# Tuning a nanobody against a DUF2187 protein

The starting design is a 114-residue nanobody that sits across strands and loops of its target, a DUF2187 domain-containing protein from Secundilactobacillus. The target sequence used here may be just one domain of that protein. Every structure and every effect on binding described below is computed, not measured.

Target sequence: MGEMSEIGAGRLVRCQHAQMRKSFIGRVHRVFGNRLVVEVMNFHFHDRRVVEQNQYKMVVEANDAKAMPIISCQQRKG

Starting nanobody: QVQLVESGGGLVQAGGSLRLSCAASGSTFGIQLMGWYRQAPGKQRELVAAISSIGSTAYADSVKGRFTLSRDNAKNTVYLQMNSLKPEDTAVYYCNVNLDPSYWGQGTQVTVSS

Folding the sequences together gives this model.
């Protein structure tokens, strides 16, 4: 059922989840319909307990995940 | 404040290999995701590879199968093994933490000649 072209296995997504206080970065492990199983790659430290209790895996609604864009270089200020 | 020091770049013939290292020091408590970006002349910086604190990796499609990212959490260091190098891999490679655009090292030049 889940085989969407834009968000596939191995892609990085910025996610929100009701159990998490802040957004986090996930790696898509599996797609099921409109849900993603993501492995947590980065998270705000206030969410550590939740992340560890879930063993670094979360189920995220597709509407709560956004593909990570190519990062533009903005550090060249001088 | 986090310092990122990249090393291991150089000139190599197409088909060759290089191994990049990035060591993080300073206030490293919040480092979880470490990775590499690259920027070729006239192009935007692009993600190459990232690795989480538990070892999960993500790779750009253009390098998948040729590059391998690993990390040593005790040293806050990541290693990018680059095999089967192509001229289009020529770029300055930048280490990054947490995919935060505010934190970059000075970069290390990789040049792949045909």
């Amino acid at each position: 059922m889940g085989e969407m072209s834009e968000i596939g296995a191995g892609r990085l997504v910025r996610c929100q989840h009701a159990q998490m206080r802040k957004s986090f970065i996930g790696r898509v492990h599996r797609v099921f319909g409109n849900r993603l199983v993501v492995e947590v790659m980065n998270f705000h430290f206030h969410d550590r307990r939740v992340v560890e209790q879930n063993q670094y895996k979360m189920v995220v609604e597709a509407n709560d995940a956004k593909a990570m864009p190519i990062i533009s270089c903005q550090q060249r200020k001088g | 404040q986090v310092q990122l020091v990249e090393s291991g770049g150089g000139l190599v013939q197409a088909g060759g290999s290089l191994r990049l290292s990035c060591a993080a020091s300073g206030s490293t408590f919040g480092i979880q995701l470490m990775g590499w970006y690259r920027q070729a002349p006239g192009k935007q910086r692009e993600l190459v590879a990232a690795i989480s604190s538990i070892g999960s990796t993500a790779y750009a499609d253009s390098v998948k199968g040729r590059f391998t990212l690993s990390r040593d959490n005790a040293k806050n260091t990541v290693y990018l093994q680059m095999n089967s190098l192509k001229p289009e891999d020529t770029a300055v490679y930048y280490c990054n933490v947490n995919l935060d655009p505010s934190y970059w090292g000075q970069g290390t030049q990789v040049t792949v000649s045909s």

Residues are numbered sequentially along each chain, not by an antibody scheme. Target residues are always labelled as such, and all others belong to the nanobody.

In the starting model, all three CDRs reach the target's M41–F43 loop. In CDR1, Q32 hydrogen-bonds to target N42 and the backbone of target F43, while L33 rests against target I25, M41 and N42. In CDR2, S52 and S56 flank target M41, and S56 hydrogen-bonds to target E39. Nearby, I54 meets target Y56, the T57 backbone bonds to target R27, and A58 touches target L12.

In CDR3, N98 makes a backbone hydrogen bond to target N42, and L99 lies against target I25 and M68. The framework contributes too, including a salt bridge from D61 to target R11. Each variant is built on, and compared with, the best design so far, called the incumbent.

## The CDRs around the target's M41–F43 loop

The first variant combines Q32->E, S52->Y and S53->L, and it is predicted to bind far worse than the starting design. The model cannot place it reliably, so there are no new contacts to inspect. Glutamate lacks the amide with which Q32 can donate a hydrogen bond to the backbone of target F43, and tyrosine is much bulkier than the serine beside target M41. Either could be costly, though the effects cannot be separated from each other or from the swap at 53, which had no lasting contact.

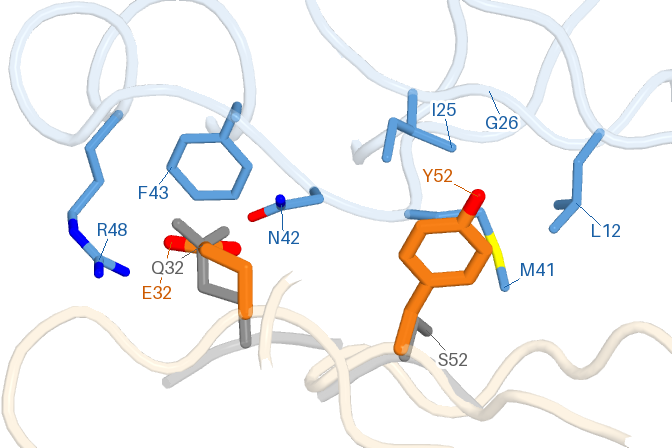
Q32->E and S52->Y laid onto the earlier pose near target M41, N42 and F43, with old side chains gray, new ones orange and target residues blue. Dashes in these pictures mark polar contacts in a single prediction; the description keeps to bonds found in a majority of the models.

With I31->G, S53->Y and D100->N, predicted affinity rises. I31 had no stable partner, whereas G31 makes a backbone-to-backbone hydrogen bond with target F43. Glycine can adopt backbone angles that isoleucine cannot, which may let CDR1 make this bond. Y53 only grazes target M41, and position 100 stays clear of the target. Meanwhile N98 gains a hydrogen bond to target N42, and Q32 gives up its hydrogen bonds and its contact with target F43. The credit belongs to the set, and all three swaps enter the new incumbent.

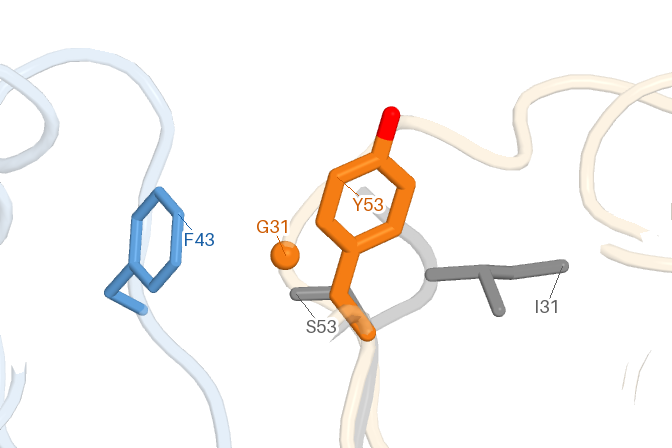
I31->G and S53->Y, with the old binder laid onto the new pose and target F43 drawn.

N98->P, made alone, gives a much poorer predicted binder. No dependable pose emerges. Proline has neither a polar side chain nor a backbone NH, and its ring restricts the shape of CDR3. The loss probably reflects the missing hydrogen bond to target N42, a distorted loop, or both.

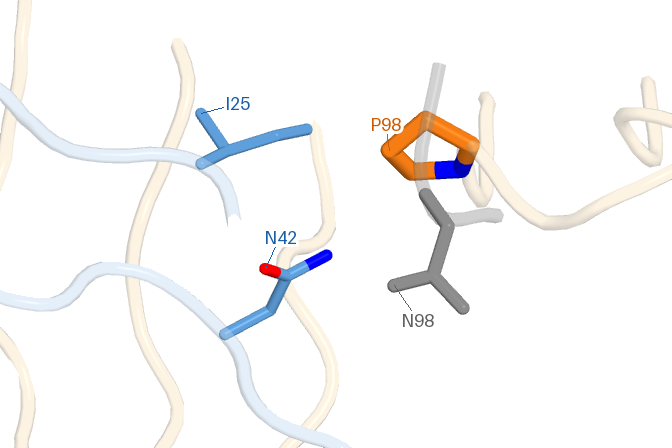
N98->P beside target I25 and N42.

The next variant carries G31->R, S52->R and L99->V, and it comes out far behind in the prediction. Its position on the target is uncertain. The swaps remove the glycine that bonds to target F43, put a long cation beside target M41, and shorten the side chain that reaches target I25 and M68. Each is a plausible liability, but none is tested alone.

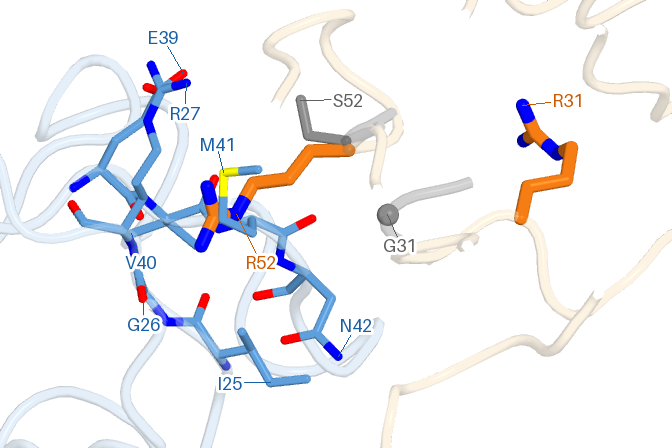
S52->R and G31->R laid onto the earlier pose, near target R27, E39, M41 and N42.

Together, L33->E, A58->G and L99->I underperform by a wide margin in silico. Again the model settles on no clear arrangement. L33 sits against target I25 and M41, and covering a carboxylate with such nonpolar neighbours is generally expensive. Glycine also removes the methyl group that A58 offers target L12, and isoleucine changes the shape presented to target I25 and M68. The glutamate is a reasonable suspect, though only a suspect.

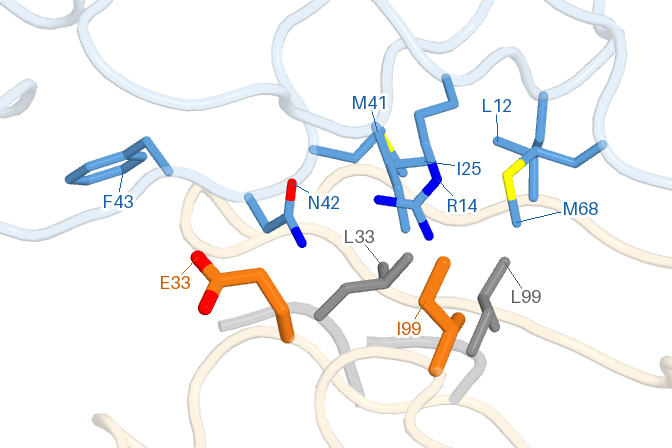
L99->I and L33->E laid onto the earlier pose, among target L12, I25, M41 and M68.

The single swap G30->S yields a better predicted binder. G30 only brushes target F43 and R48, while S30 hydrogen-bonds to target R48, in a neighbouring helix. A small hydroxyl seems to suit this edge of the site, adding a polar partner without demanding much room. S30 joins the incumbent.

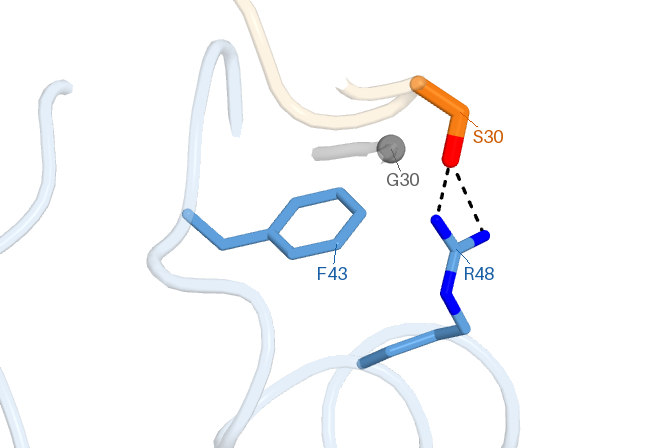
G30->S near target F43 and R48.

## The surface from target I25 and M41 to Y56

When L33->W, S52->Y and T57->E are combined, predicted affinity falls sharply. The variant has no trustworthy docked structure. L33 and S52 both touch target M41, so two large rings in their place may overfill the space around it. T57 bonds to target R27 through its backbone, which glutamate could in principle also do, but whatever the new charge contributes is hidden by the other changes.

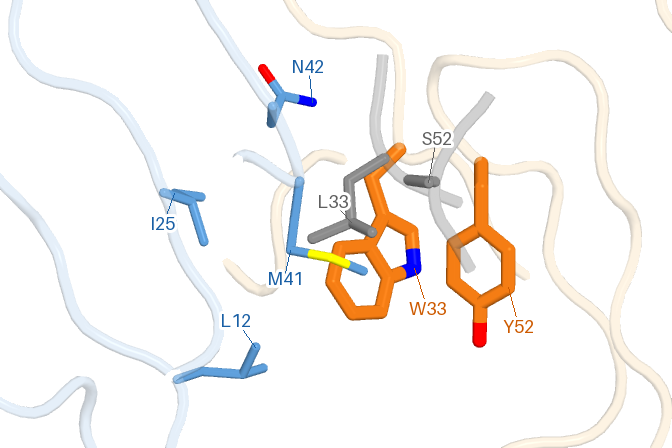
L33->W and S52->Y near target L12, I25, M41 and N42.

A variant with G31->F, S52->M and N98->L is predicted to bind much worse. It cannot be positioned with any certainty. Leucine is close to asparagine in size but offers target N42 no side-chain hydrogen bond, and phenylalanine takes away glycine's flexibility next to target F43. Methionine is another enlargement of S52. Every such enlargement accompanies a large predicted loss, although always alongside other swaps.

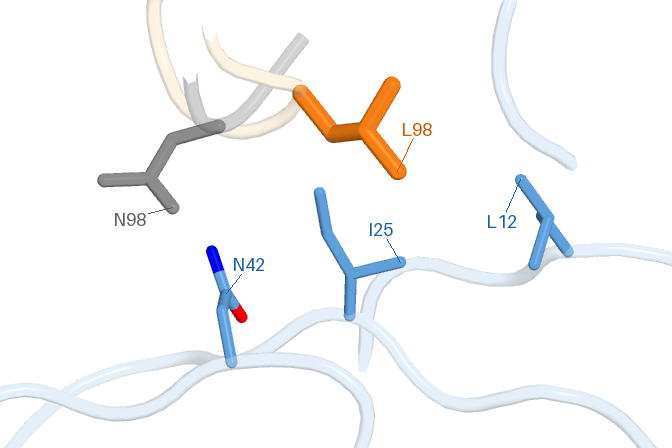
N98->L laid onto the earlier pose, with target L12, I25 and N42.

I54->P leaves predicted affinity about where it was. Proline leans against target Y56 as isoleucine does, which suggests that this spot in CDR2 accepts more than one nonpolar shape. With no clear gain, the incumbent keeps I54.

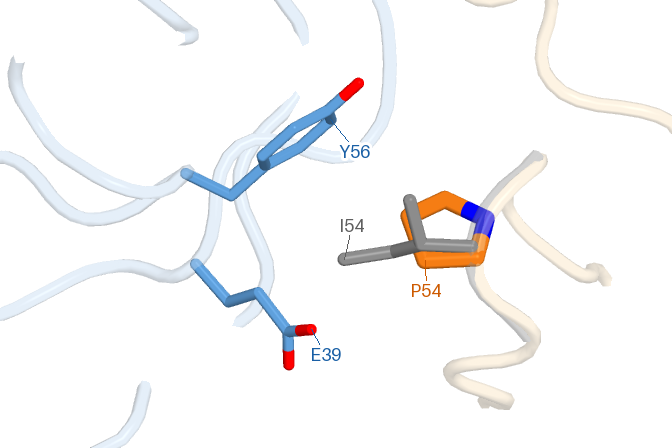
I54->P beside target E39 and Y56.

On its own, N98->D comes out behind in the prediction. Aspartate keeps both the hydrogen bond and the close contact with target N42, so the contacts do not explain the drop. One possibility is that the new charge pays for leaving water without finding a positive partner in this pose.

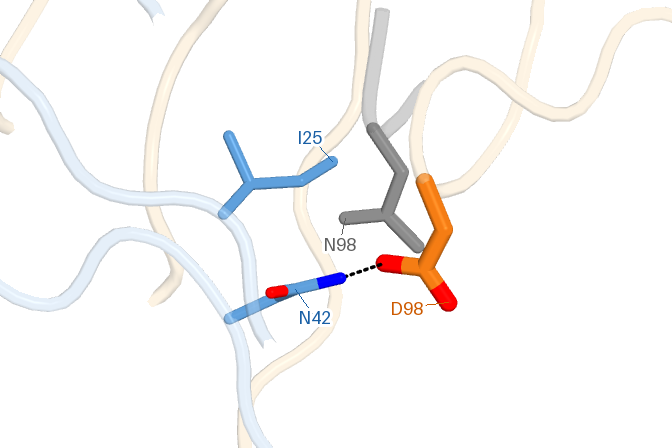
N98->D beside target I25 and N42.

L33->Y, also a lone swap, is a far poorer predicted binder. Leucine fits against target I25 and M41, but with tyrosine the model finds no convincing placement. Here the loss can be assigned to position 33. A rigid ring with a polar tip probably fits this nonpolar spot badly, and the tryptophan tried earlier may have had a similar problem of size.

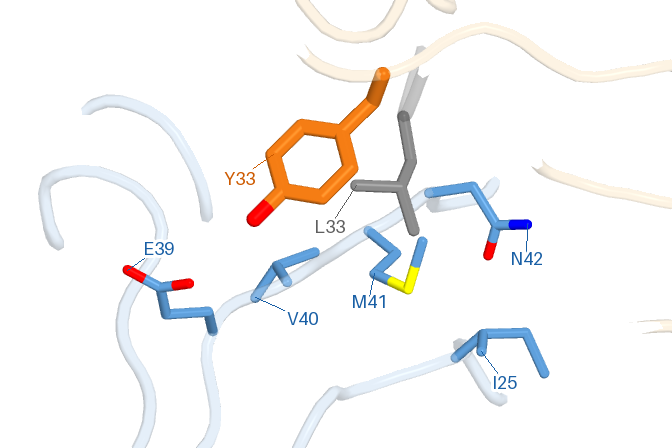
L33->Y among target I25, E39, V40, M41 and N42.

## CDR1 and CDR3 along the target's loops

With S30->W, the design underperforms the incumbent in silico. The hydrogen bond to target R48 gives way to contacts between the indole and target N42, F43 and H44. The pose also moves, and the distant salt bridge from D61 to target R11 breaks. Making room for the ring appears to cost more than its added contacts return.

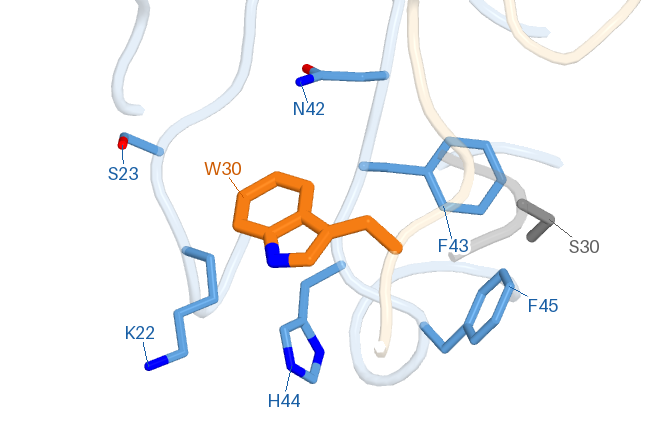
S30->W, with the old binder laid onto the new pose near target N42, F43, H44 and F45.

Predicted affinity falls with G31->I, Y53->S and P101->S, the first two of which restore starting residues. Position 31 loses its backbone bond to target F43, and Q32 resumes its earlier contacts with that residue. L33 regains contact with target N42, but N98 loses a hydrogen bond there and L99 parts from target M68. Positions 53 and 101 have no lasting contact before or after. The pattern supports a role for G31 without isolating it.

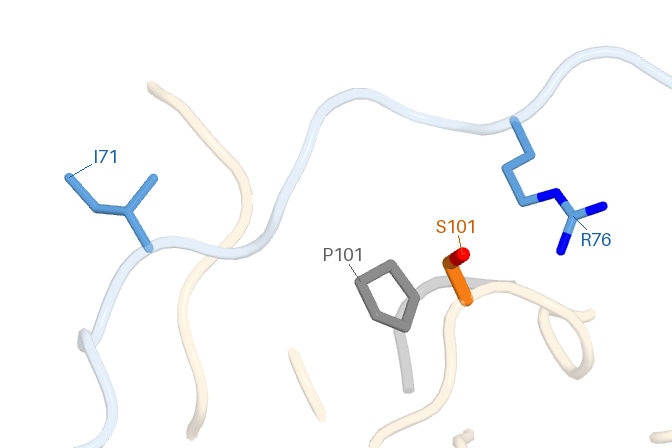
P101->S, with target I71 and R76.

The combination of L33->M, N98->D and L99->T is predicted to bind better. In a shifted pose, M33 keeps leucine's contacts with target I25 and M41 and also reaches target N42. D98 hydrogen-bonds to target N42 through both backbone and side chain, and forms a salt bridge with target R14. T99 trades the nonpolar contacts with target I25 and M68 for a backbone-to-backbone bond with target H44. Elsewhere, S30 bonds to target Y56, and N100 to the side chain and backbone of target S23.

The same aspartate lowers predicted affinity when introduced alone. A likely reading is that the accompanying swaps let the nanobody resettle so that the charge finds a partner. All three are carried forward as the new incumbent.

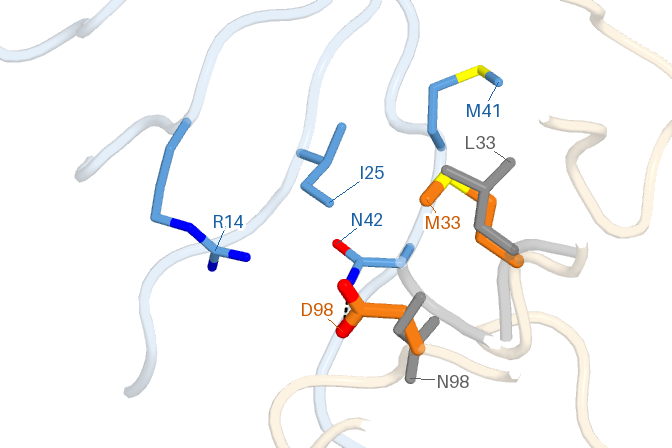
L33->M and N98->D among target R14, I25, M41 and N42.

S56->R, made together with the reversions D98->N and T99->L, comes out well behind the incumbent in the prediction. R56 forms a salt bridge with target E39, replacing serine's hydrogen bond, but the contact with target M41 is gone. N98 still bonds to target N42, and L99 returns to target I25 and M68, yet the links to target R14 and H44 disappear. As the pose moves, S30 lets go of target Y56, M33 of target N42, and N100 of the target S23 side chain. The new ion pair does not appear to offset these losses, though the arginine's own effect is unknown.

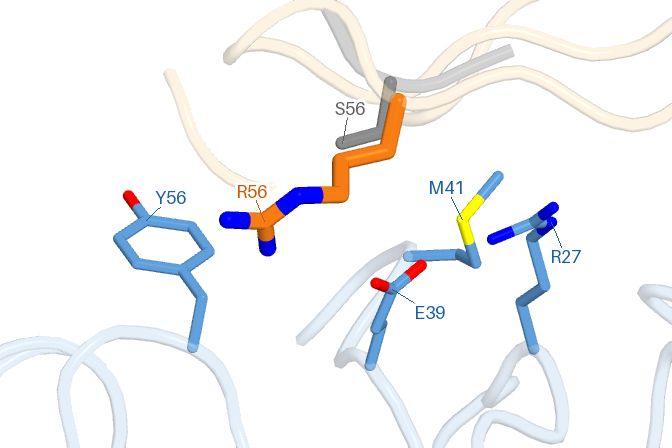
S56->R near target R27, E39, M41 and Y56.

S102->R by itself makes for a much poorer predicted binder. Serine has no stable contact, whereas arginine brings a positive charge close to target R14, the partner of D98. The nanobody shifts, and F29 loses its contacts with target F43, H44 and F45. New bonds from the S30 backbone to target R48 and from Q32 to target F43 do not compensate. Charge repulsion is the likely cause, showing how a position outside the contact surface can still matter.

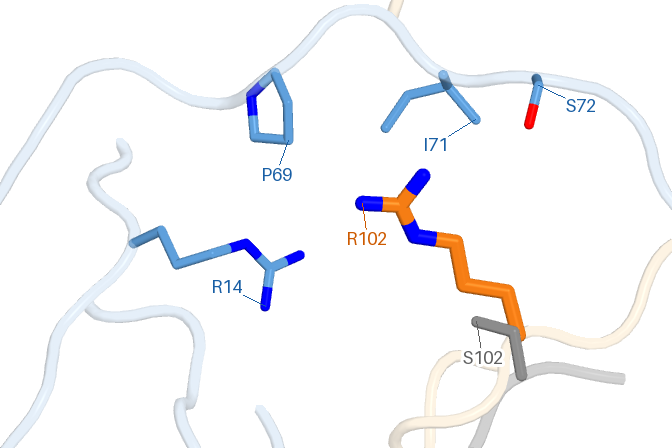
S102->R near target R14, P69, I71 and S72.

## The assembled interface

The best design overall is the variant that adds L33->M, N98->D and L99->T to the earlier G30->S, I31->G, S53->Y and D100->N. It is predicted to bind far better than the starting nanobody, although confidence in its modelled interface is only moderate.

Final nanobody: QVQLVESGGGLVQAGGSLRLSCAASGSTFSGQMMGWYRQAPGKQRELVAAISYIGSTAYADSVKGRFTLSRDNAKNTVYLQMNSLKPEDTAVYYCNVDTNPSYWGQGTQVTVSS

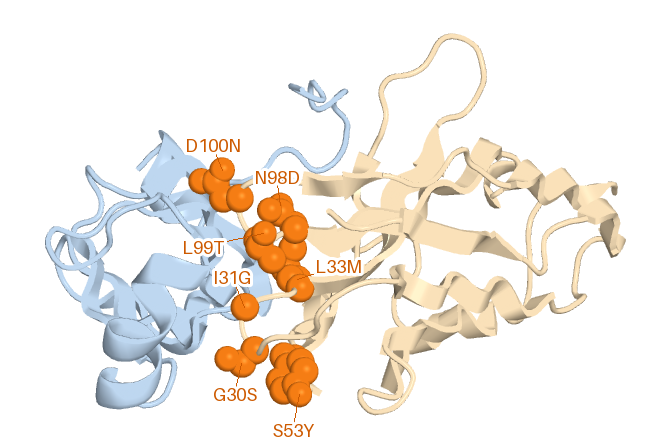
The whole final complex, with the target pale blue, the nanobody pale orange and side chains that differ from the start as orange spheres.

The predictions favor a binder that holds the target's M41–H44 loop with both CDR1 and CDR3. In CDR1, that means aromatic F29 against target F43, H44 and F45, a small polar residue at 30, glycine at 31 for the backbone bond to target F43, and a flexible nonpolar chain at 33 over target I25 and M41. In CDR3, they favor a hydrogen-bonding side chain at 98 facing target N42. Aspartate is preferred there only in the company of M33 and T99, where it reaches target R14 while T99 bonds to target H44 and N100 to target S23.

Around this core, the best model keeps small serines at 52 and 56 beside target M41, a nonpolar residue at 54 against target Y56, and D61 paired with target R11. The clearest things to avoid are tyrosine at 33, tryptophan at 30, proline at 98 and a positive charge at 102 near target R14. Larger residues at 31 and 52 also look unfavorable in the predictions, though that evidence comes only from combined swaps.